The target is a prophage antirepressor from Bacillota.

Target sequence: MIKQIFNEKEIRFIEKDGEYWAVASDVAKALGYSHTPHMARLLDVSEKDVHNVDTLRGKQKAVIISEVGIYEAIWNSRREEAEEFKQWVKQVIKEYAKQRVLKVMKRSEC

Starting binder sequence: SSRAMKDALDNRQDVILNLAENGNEKAVEIYLKKYKESYAKFSKRAKSEKFRKKLKKDYNKFIKEAEKILKEMRKKKKKKKKKKKQ

In silico complex, binder last:
Amino acid sequence: MIKQIFNEKEIRFIEKDGEYWAVASDVAKALGYSHTPHMARLLDVSEKDVHNVDTLRGKQKAVIISEVGIYEAIWNSRREEAEEFKQWVKQVIKEYAKQRVLKVMKRSEC
Amino acid sequence: SSRAMKDALDNRQDVILNLAENGNEKAVEIYLKKYKESYAKFSKRAKSEKFRKKLKKDYNKFIKEAEKILKEMRKKKKKKKKKKKQ
Repeated sequence: MIKQIFNEKEIRFIEKDGEYWAVASDVAKALGYSHTPHMARLLDVSEKDVHNVDTLRGKQKAVIISEVGIYEAIWNSRREEAEEFKQWVKQVIKEYAKQRVLKVMKRSEC
Repeated sequence: SSRAMKDALDNRQDVILNLAENGNEKAVEIYLKKYKESYAKFSKRAKSEKFRKKLKKDYNKFIKEAEKILKEMRKKKKKKKKKKKQ
């Protein structure tokens, strides 16, 4: 699990099947959705999942959303910061691509 | 939606180009494979034939560019090894 800060709000990213997914509630907060389920209903079923997330109280199930899911939420947001958030997410994914490659290449060296 | 899927494909192209600029040949190969897989999924989900054709045109153009970039990276790596041996 990787934590990044956008405008003083923490966004948690989880690796799933070689890709990074974001905790839905974190994205909803960043984009000004009043209720995470409202944001989640906008997304295709393939862009959502349930995943264990580490918290101060231990592992808890949370809804996670894919990169496409994040962009869908951005397109439906009325926040002025939505475009800034999109560019920030792109940078986060780009940086993690470098780190992910090192991990995958070690597995592929067999 | 079509807009979100296009944003994702565009970002993945940008990630690949960035990895190439940094000289990460193996990274480019890995992410190009992932990009091809994503294209196949998103093309199936496209609800408009017009949008699907646009995705295919953009995909074919990028694949051609990416393969050219990989050839250039391998060529530069080969020349660099030659100079170090001298």

However plausible they look, the structures and binding effects described here are predictions, not measurements.

## Mutant 1: Ser1, Val15, Leu19

The binder receives tyrosine in place of Ser1, which hydrogen-bonds to target Glu72, and prolines in place of Val15 and Leu19, which rest against target Lys94 and Lys98. Predicted affinity falls far below that of the starting design, which remains the parent sequence. No reliable complex emerges, probably because proline, lacking a backbone hydrogen-bond donor, disrupts the binder's first helix.

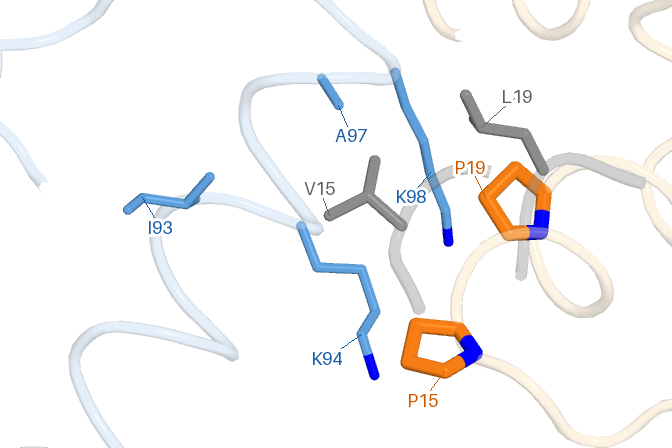
Prolines in place of Val15 and Leu19, overlaid on the parent pose near target Lys94 and Lys98, with old side chains gray, new ones orange and target residues blue. Throughout, dashed lines are the polar contacts of just the one model drawn; the discussion ignores those that don't recur across predictions.

## Mutant 2: Asp7, Arg12, Asn22

The first helix takes methionine in place of Asp7, histidine in place of Arg12 and aspartate in place of Asn22. Asp7 contacts target Tyr71, Trp75 and Lys86, Arg12 pairs with target Glu19 and Glu67, and Asn22 grazes target Lys98. The mutant scores far below the parent. Met7 preserves the packing, but the salt bridges from positions 7 and 12 vanish, as does a hydrogen bond to Trp75, suggesting that these polar pairings matter.

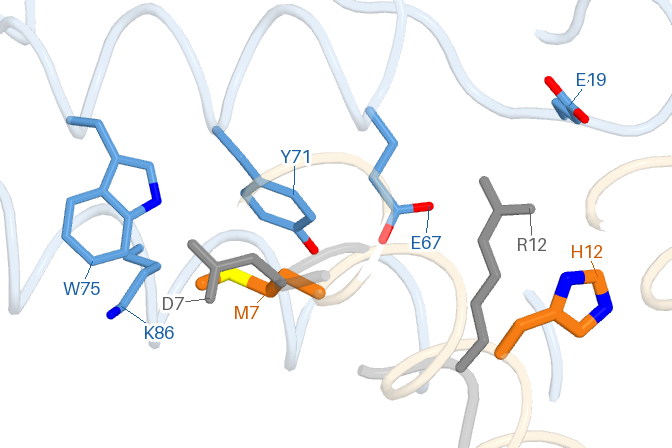
Methionine in place of Asp7 and histidine in place of Arg12, with target Glu19, Glu67, Trp75 and Lys86.

## Mutant 3: Ala27, Lys34

The second helix carries phenylalanine in place of Ala27, which touches target Val101, and histidine in place of Lys34, which hydrogen-bonds to the backbone of target Gly18. The pair is predicted to be strongly deleterious. Phe27 additionally reaches target Val104, but the hydrogen bond disappears and the binder shifts, perhaps to accommodate the bulky ring.

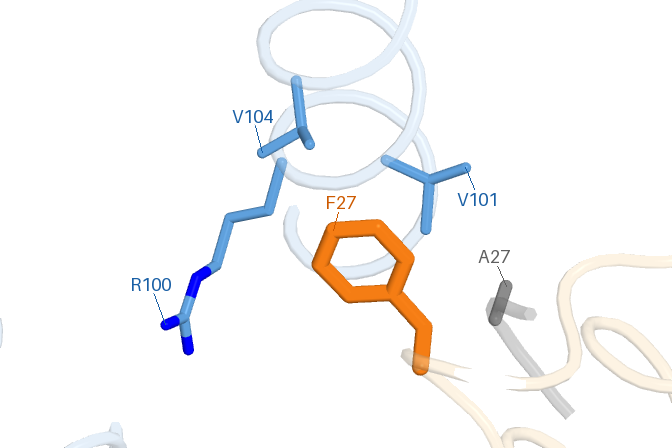
Phenylalanine in place of Ala27, with target Val101 and Val104.

## Mutant 4: Ser1, Ala4, Phe42

This mutant has aspartate in place of Ser1, glycine in place of Ala4 and tyrosine in place of Phe42. Ser1 bonds to target Glu72, Ala4 meets target Tyr71 and Glu72, and Phe42 touches target Val68. It is predicted to bind worse. Tyr42 keeps its contact and Gly4 makes a backbone hydrogen bond to Glu72, but Asp1 disengages, plausibly repelled by that glutamate.

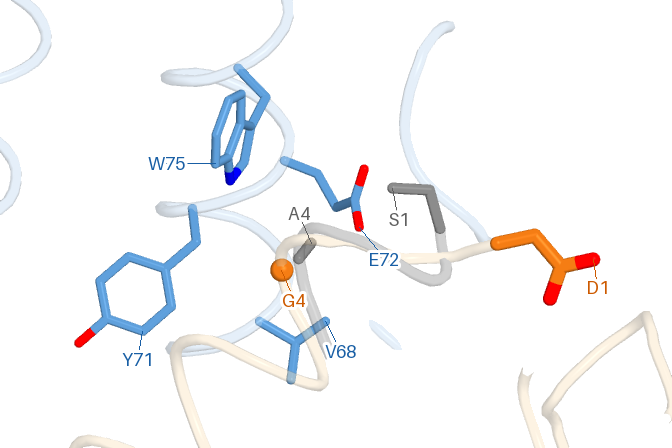
Glycine in place of Ala4 and aspartate in place of Ser1, with target Tyr71 and Glu72.

## Mutant 5: Ala4, Asn18

Serine goes in place of Ala4, next to target Tyr71 and Glu72, and histidine in place of Asn18, next to target Lys94. Predicted affinity falls sharply. The binder cannot be placed with confidence, so contacts offer no explanation, though a hydroxyl may fit poorly at position 4.

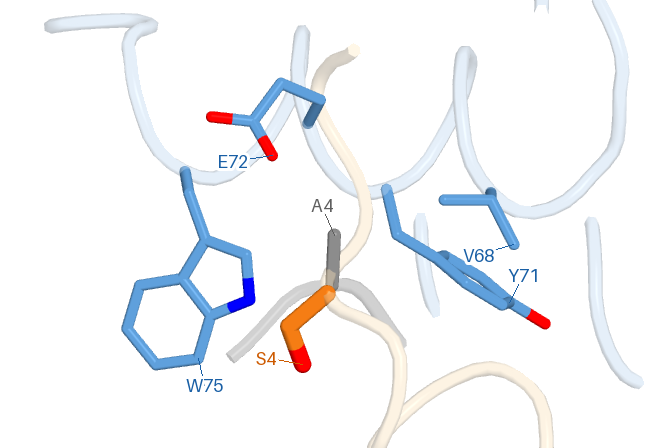
Serine in place of Ala4, overlaid on the parent pose near target Tyr71 and Glu72.

## Mutant 6: Ala8, Asn22, Ala27

The replacements are valine in place of Ala8, which touches target Tyr71, and leucines in place of Asn22 and Ala27, near target Lys98 and Val101 respectively. Together they score far below the parent, with no dependable binding arrangement. Enlarging the alanines may keep the helices from settling against the target.

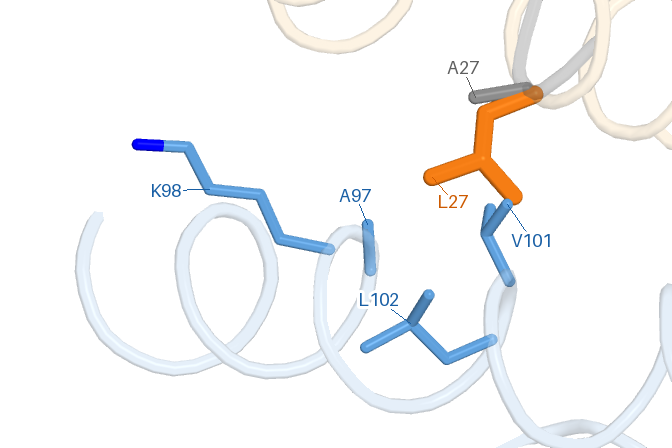
Leucine in place of Ala27, overlaid on the parent pose near target Lys98 and Val101.

## Mutant 7: Lys34, Ser38

Phenylalanine stands in place of Lys34, the hydrogen-bond partner of target Gly18, and threonine in place of Ser38, which grazes target Glu19. Predicted affinity rises, and both replacements enter the parent sequence. Phe34 lies against target Arg100 and Val101, while Thr38 stays marginal, so the ring's nonpolar packing is the likelier cause. Elsewhere, binder Asp7 gains a salt bridge to target Lys90, and binder Asn11 loses hydrogen bonds to target Glu67 and Tyr71.

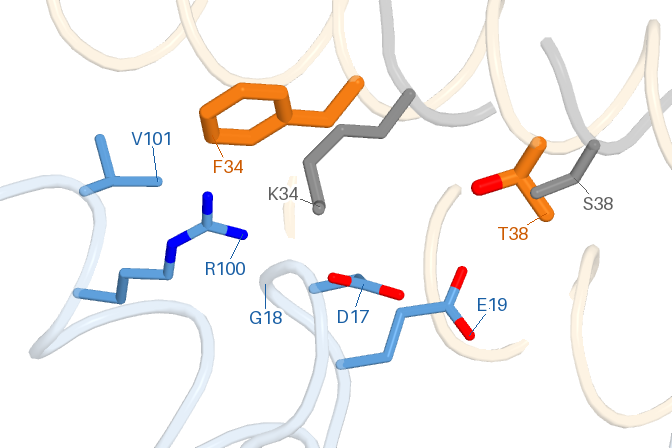
Phenylalanine in place of Lys34 and threonine in place of Ser38, with target Glu19, Arg100 and Val101.

## Mutant 8: Ala27, Arg45

Leucine in place of Ala27, which now brushes target Val101 and Met105, accompanies glutamate in place of Arg45, which hydrogen-bonds to target Ser46. The mutant is predicted to bind much worse and has no reliable placement. Crowding at position 27 could contribute, as could repulsion between Glu45 and target Asp44 and Glu47.

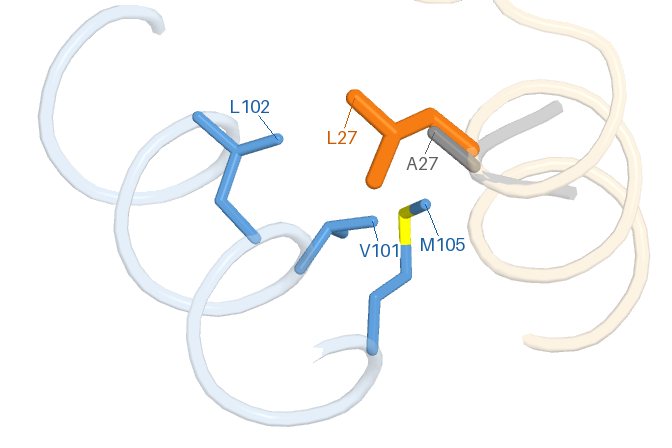
Leucine in place of Ala27, overlaid on the parent pose near target Val101 and Met105.

## Mutant 9: Asp7, Asn11

Here tyrosine is in place of Asp7, which forms salt bridges with target Lys86 and Lys90, and glutamate in place of Asn11, which contacts target Lys90 and Lys94. Predicted affinity falls. Tyr7 packs broadly and Glu11 pairs with Lys90 and Lys94, but the binder shifts. The new contacts apparently do not repay the loss of Asp7's charge and the earlier fit.

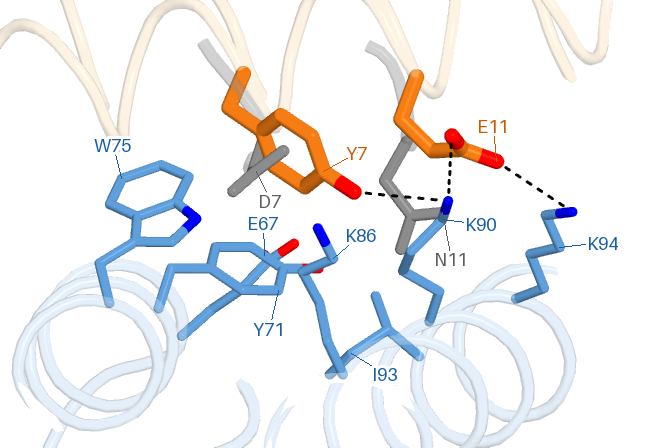
Tyrosine in place of Asp7 and glutamate in place of Asn11, with target Lys86, Lys90 and Lys94.

## Mutant 10: Ser1, Asn11

The binder gets glutamine in place of Ser1, the partner of target Glu72, and aspartate in place of Asn11, which hydrogen-bonds to the backbone of target Lys90. The combination is predicted to be deleterious. Gln1 reaches target Ser46 and Glu47, and Asp11 pairs with Lys90, but binder Asp7 loses contacts with target Tyr71, Trp75 and Lys86. An acid one helical turn away may unsettle it.

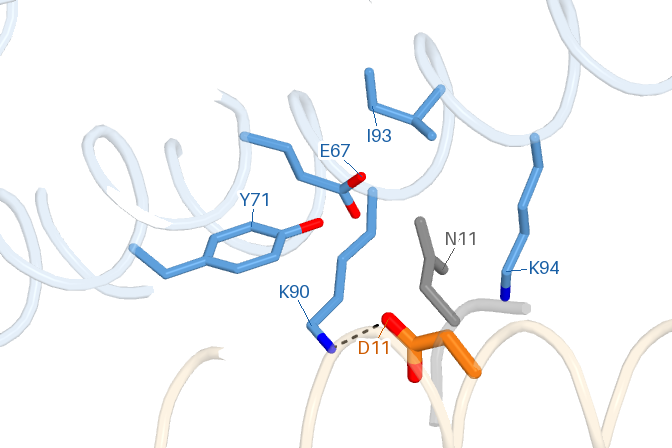
Aspartate in place of Asn11, with target Tyr71, Lys90 and Lys94.

## Mutant 11: Val15, Ala27, Arg45

This mutant combines glycine in place of Val15, methionine in place of Ala27 and glutamine in place of Arg45, residues lying by target Lys94, Val101 and Ser46 respectively. It scores far below the parent and yields no trustworthy complex. Glycine may weaken both helix and packing, though the effects cannot be separated.

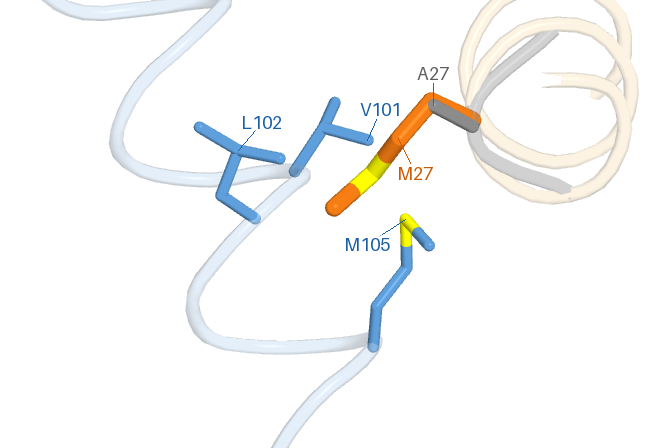
Methionine in place of Ala27, overlaid on the parent pose near target Val101 and Met105.

## Mutant 12: Arg3, Tyr31

Tyrosine goes in place of Arg3, which leans on target Trp75, and tryptophan in place of Tyr31, which covers target Ala97 and Val101. Predicted affinity falls steeply. Tyr3 still meets Trp75, but binder Trp31 and Phe34 both lose Val101, suggesting that the larger ring fits this patch poorly.

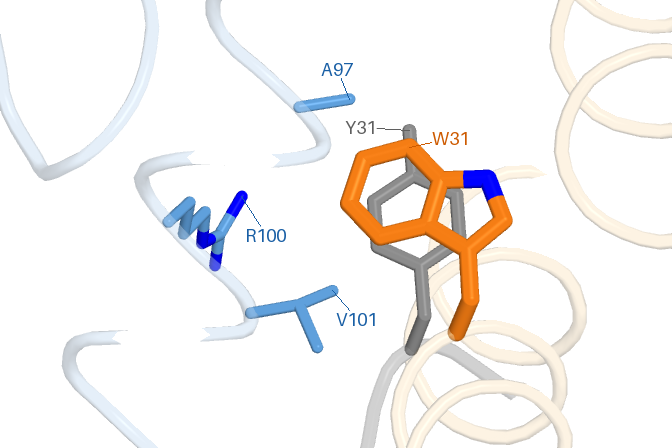
Tryptophan in place of Tyr31, with target Ala97, Arg100 and Val101.

## Mutant 13: Ala27, Phe34

Phenylalanine in place of Ala27, near target Val101 and Met105, comes with lysine in place of Phe34, which rests on target Arg100 and Val101. Much worse binding is predicted, without a credible docked structure. The mutant probably gives up useful packing at position 34 while crowding position 27.

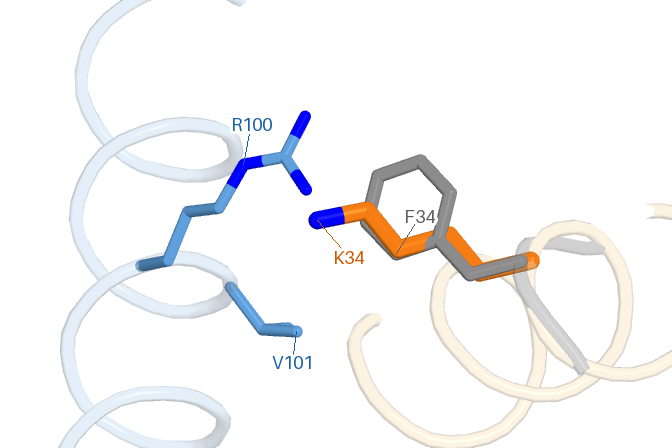
Lysine in place of Phe34, overlaid on the parent pose near target Arg100 and Val101.

## Mutant 14: Asn18, Leu19

The first helix takes phenylalanine in place of Asn18, which now hydrogen-bonds to target Lys98, and isoleucine in place of Leu19, which skims that lysine. The result scores below the parent. Phe18 touches Lys98 without the hydrogen bond, and Ile19 makes no lasting contact. Either loss could be responsible.

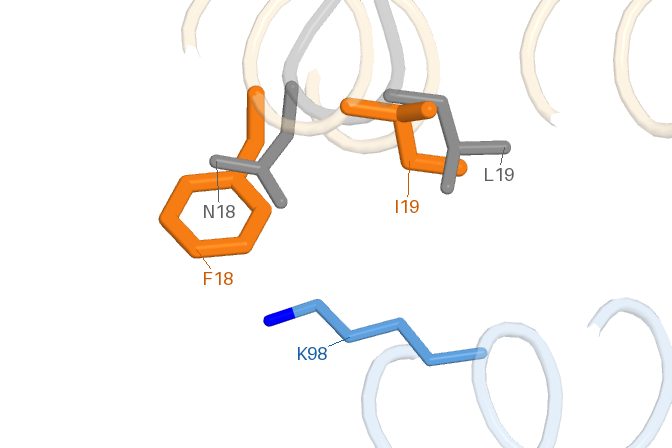
Phenylalanine in place of Asn18 and isoleucine in place of Leu19, with target Lys98.

## Mutant 15: Ser1, Ala8

Leucine stands in place of Ser1, which bonds to target Glu72, and aspartate in place of Ala8, which sits against target Glu67 and Tyr71. This pair is predicted to be deleterious. Leu1 retains the backbone hydrogen bond but lacks serine's side-chain bond, and Asp8 brings a negative charge close to Glu67, a likely source of repulsion.

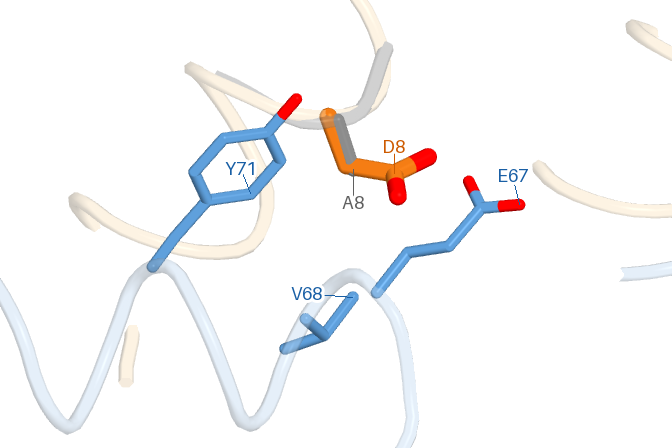
Aspartate in place of Ala8, with target Glu67, Val68 and Tyr71.

## Mutant 16: Ala27, Arg45

The replacements are arginine in place of Ala27, beside target Val101 and Met105, and tyrosine in place of Arg45, the partner of target Ser46. Predicted affinity falls greatly, and the binder's position is uncertain. Every mutant enlarging Ala27 has fared badly, which suggests limited room, although each also carries other replacements.

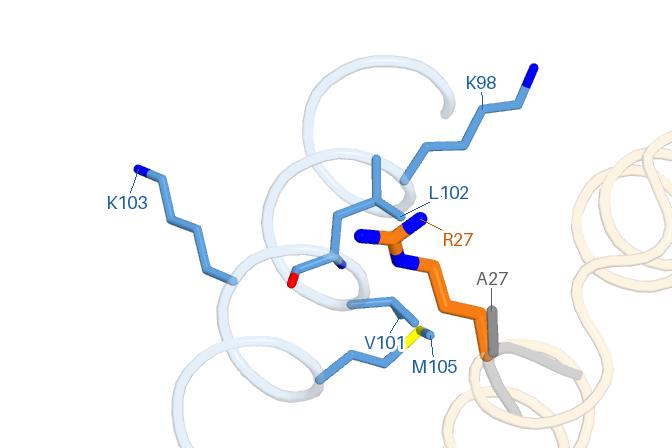
Arginine in place of Ala27, overlaid on the parent pose near target Lys98, Val101 and Met105.

## Mutant 17: Ala4, Asn11, Ser48

This mutant has glycine in place of Ala4, leucine in place of Asn11 and threonine in place of Ser48. Ala4 touches target Val68, Tyr71 and Glu72, Asn11 contacts target Lys90 and Lys94, and Ser48 lies in a loop without a stable partner. It is predicted to bind better and becomes the parent sequence.

Leu11 nestles against target Lys90, Ile93 and Lys94. Lysine has a long hydrocarbon stem, which may explain why leucine suits a site where acids brought no gain. Binder Gly4 and Arg3 make backbone hydrogen bonds to Glu72, while Thr48 stays unengaged. Gly4 also appeared in the lower-scoring mutant 4, so leucine is the likelier contributor, though it is not tested alone.

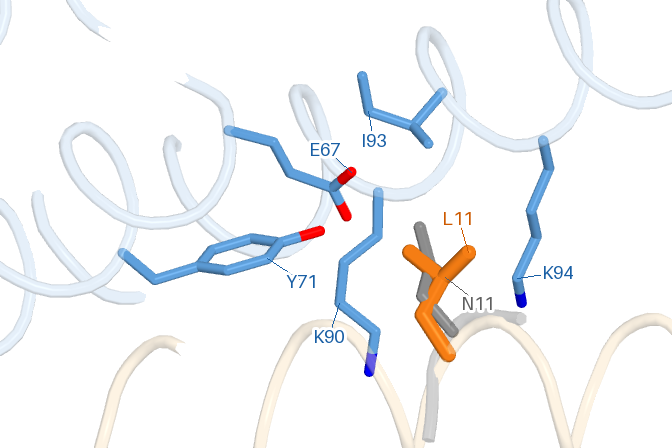
Leucine in place of Asn11, with target Lys90, Ile93 and Lys94.

## Mutant 18: Gln13, Leu19

Arginine goes in place of Gln13 and phenylalanine in place of Leu19; neither old residue consistently touches the target in this parent. The pair is predicted to be beneficial, and both join the parent sequence. Phe19 reaches target Lys98 and Val101 while Arg13 finds no partner, so the gain probably comes from the ring spanning a gap that leucine leaves open.

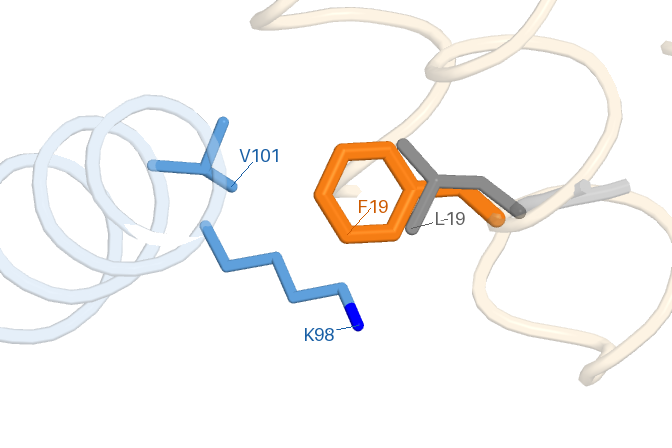
Phenylalanine in place of Leu19, with target Lys98 and Val101.

## Mutant 19: Ala8, Tyr31, Phe34

The binder receives isoleucine in place of Ala8, aspartate in place of Tyr31 and leucine in place of Phe34. Ala8 touches target Tyr71, Tyr31 covers target Ala97 and Val101, and Phe34 meets target Arg100. The mutant scores far below the parent. Ile8 widens its contacts, Leu34 keeps Arg100 and Asp31 forms a salt bridge with it. However, Tyr31's packing is gone and binder Arg12 approaches the like-charged Arg100, costs that plausibly dominate.

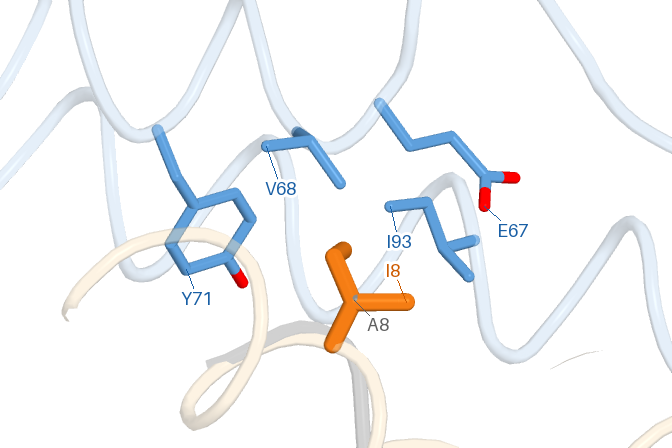
Isoleucine in place of Ala8, with target Glu67, Val68 and Tyr71.

## The resulting design

Mutant 18 is the best design, predicted to bind far better than the start through a confidently modelled interface. It carries Gly4, Leu11, Arg13, Phe19, Phe34, Thr38 and Thr48.

Final binder sequence: SSRGMKDALDLRRDVILNFAENGNEKAVEIYLKFYKETYAKFSKRAKTEKFRKKLKKDYNKFIKEAEKILKEMRKKKKKKKKKKKQ

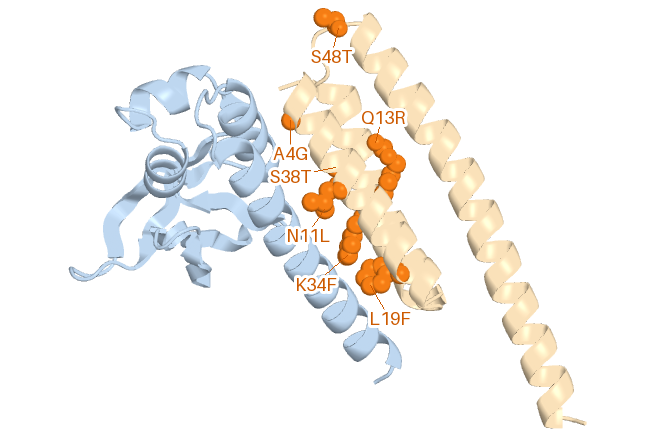
The final complex, with the target pale blue, the binder pale orange and side chains that differ from the start as orange spheres.

## What this target wants

The predictions favor nonpolar packing along the target helix from Lys90 to Met105: leucine at binder position 11, valine at 15, phenylalanine at 19 and 34, and tyrosine at 31. Around this patch, they favor keeping binder Asp7 for target Trp75 and Lys86, Arg12 for target Glu67, and Arg45 beside target Ser46. Small residues at binder positions 4 and 8 appear to let the first helix sit close, with its opening backbone bonded to target Glu72.

The predictions disfavor bulk at binder position 27, proline in the first helix, acids at 8 or 11, and tryptophan or aspartate at 31. Because replacements come in groups, these preferences are inferences. Across the mutants, a new salt bridge or extra contact often accompanies lower predicted affinity when the existing fit is disturbed.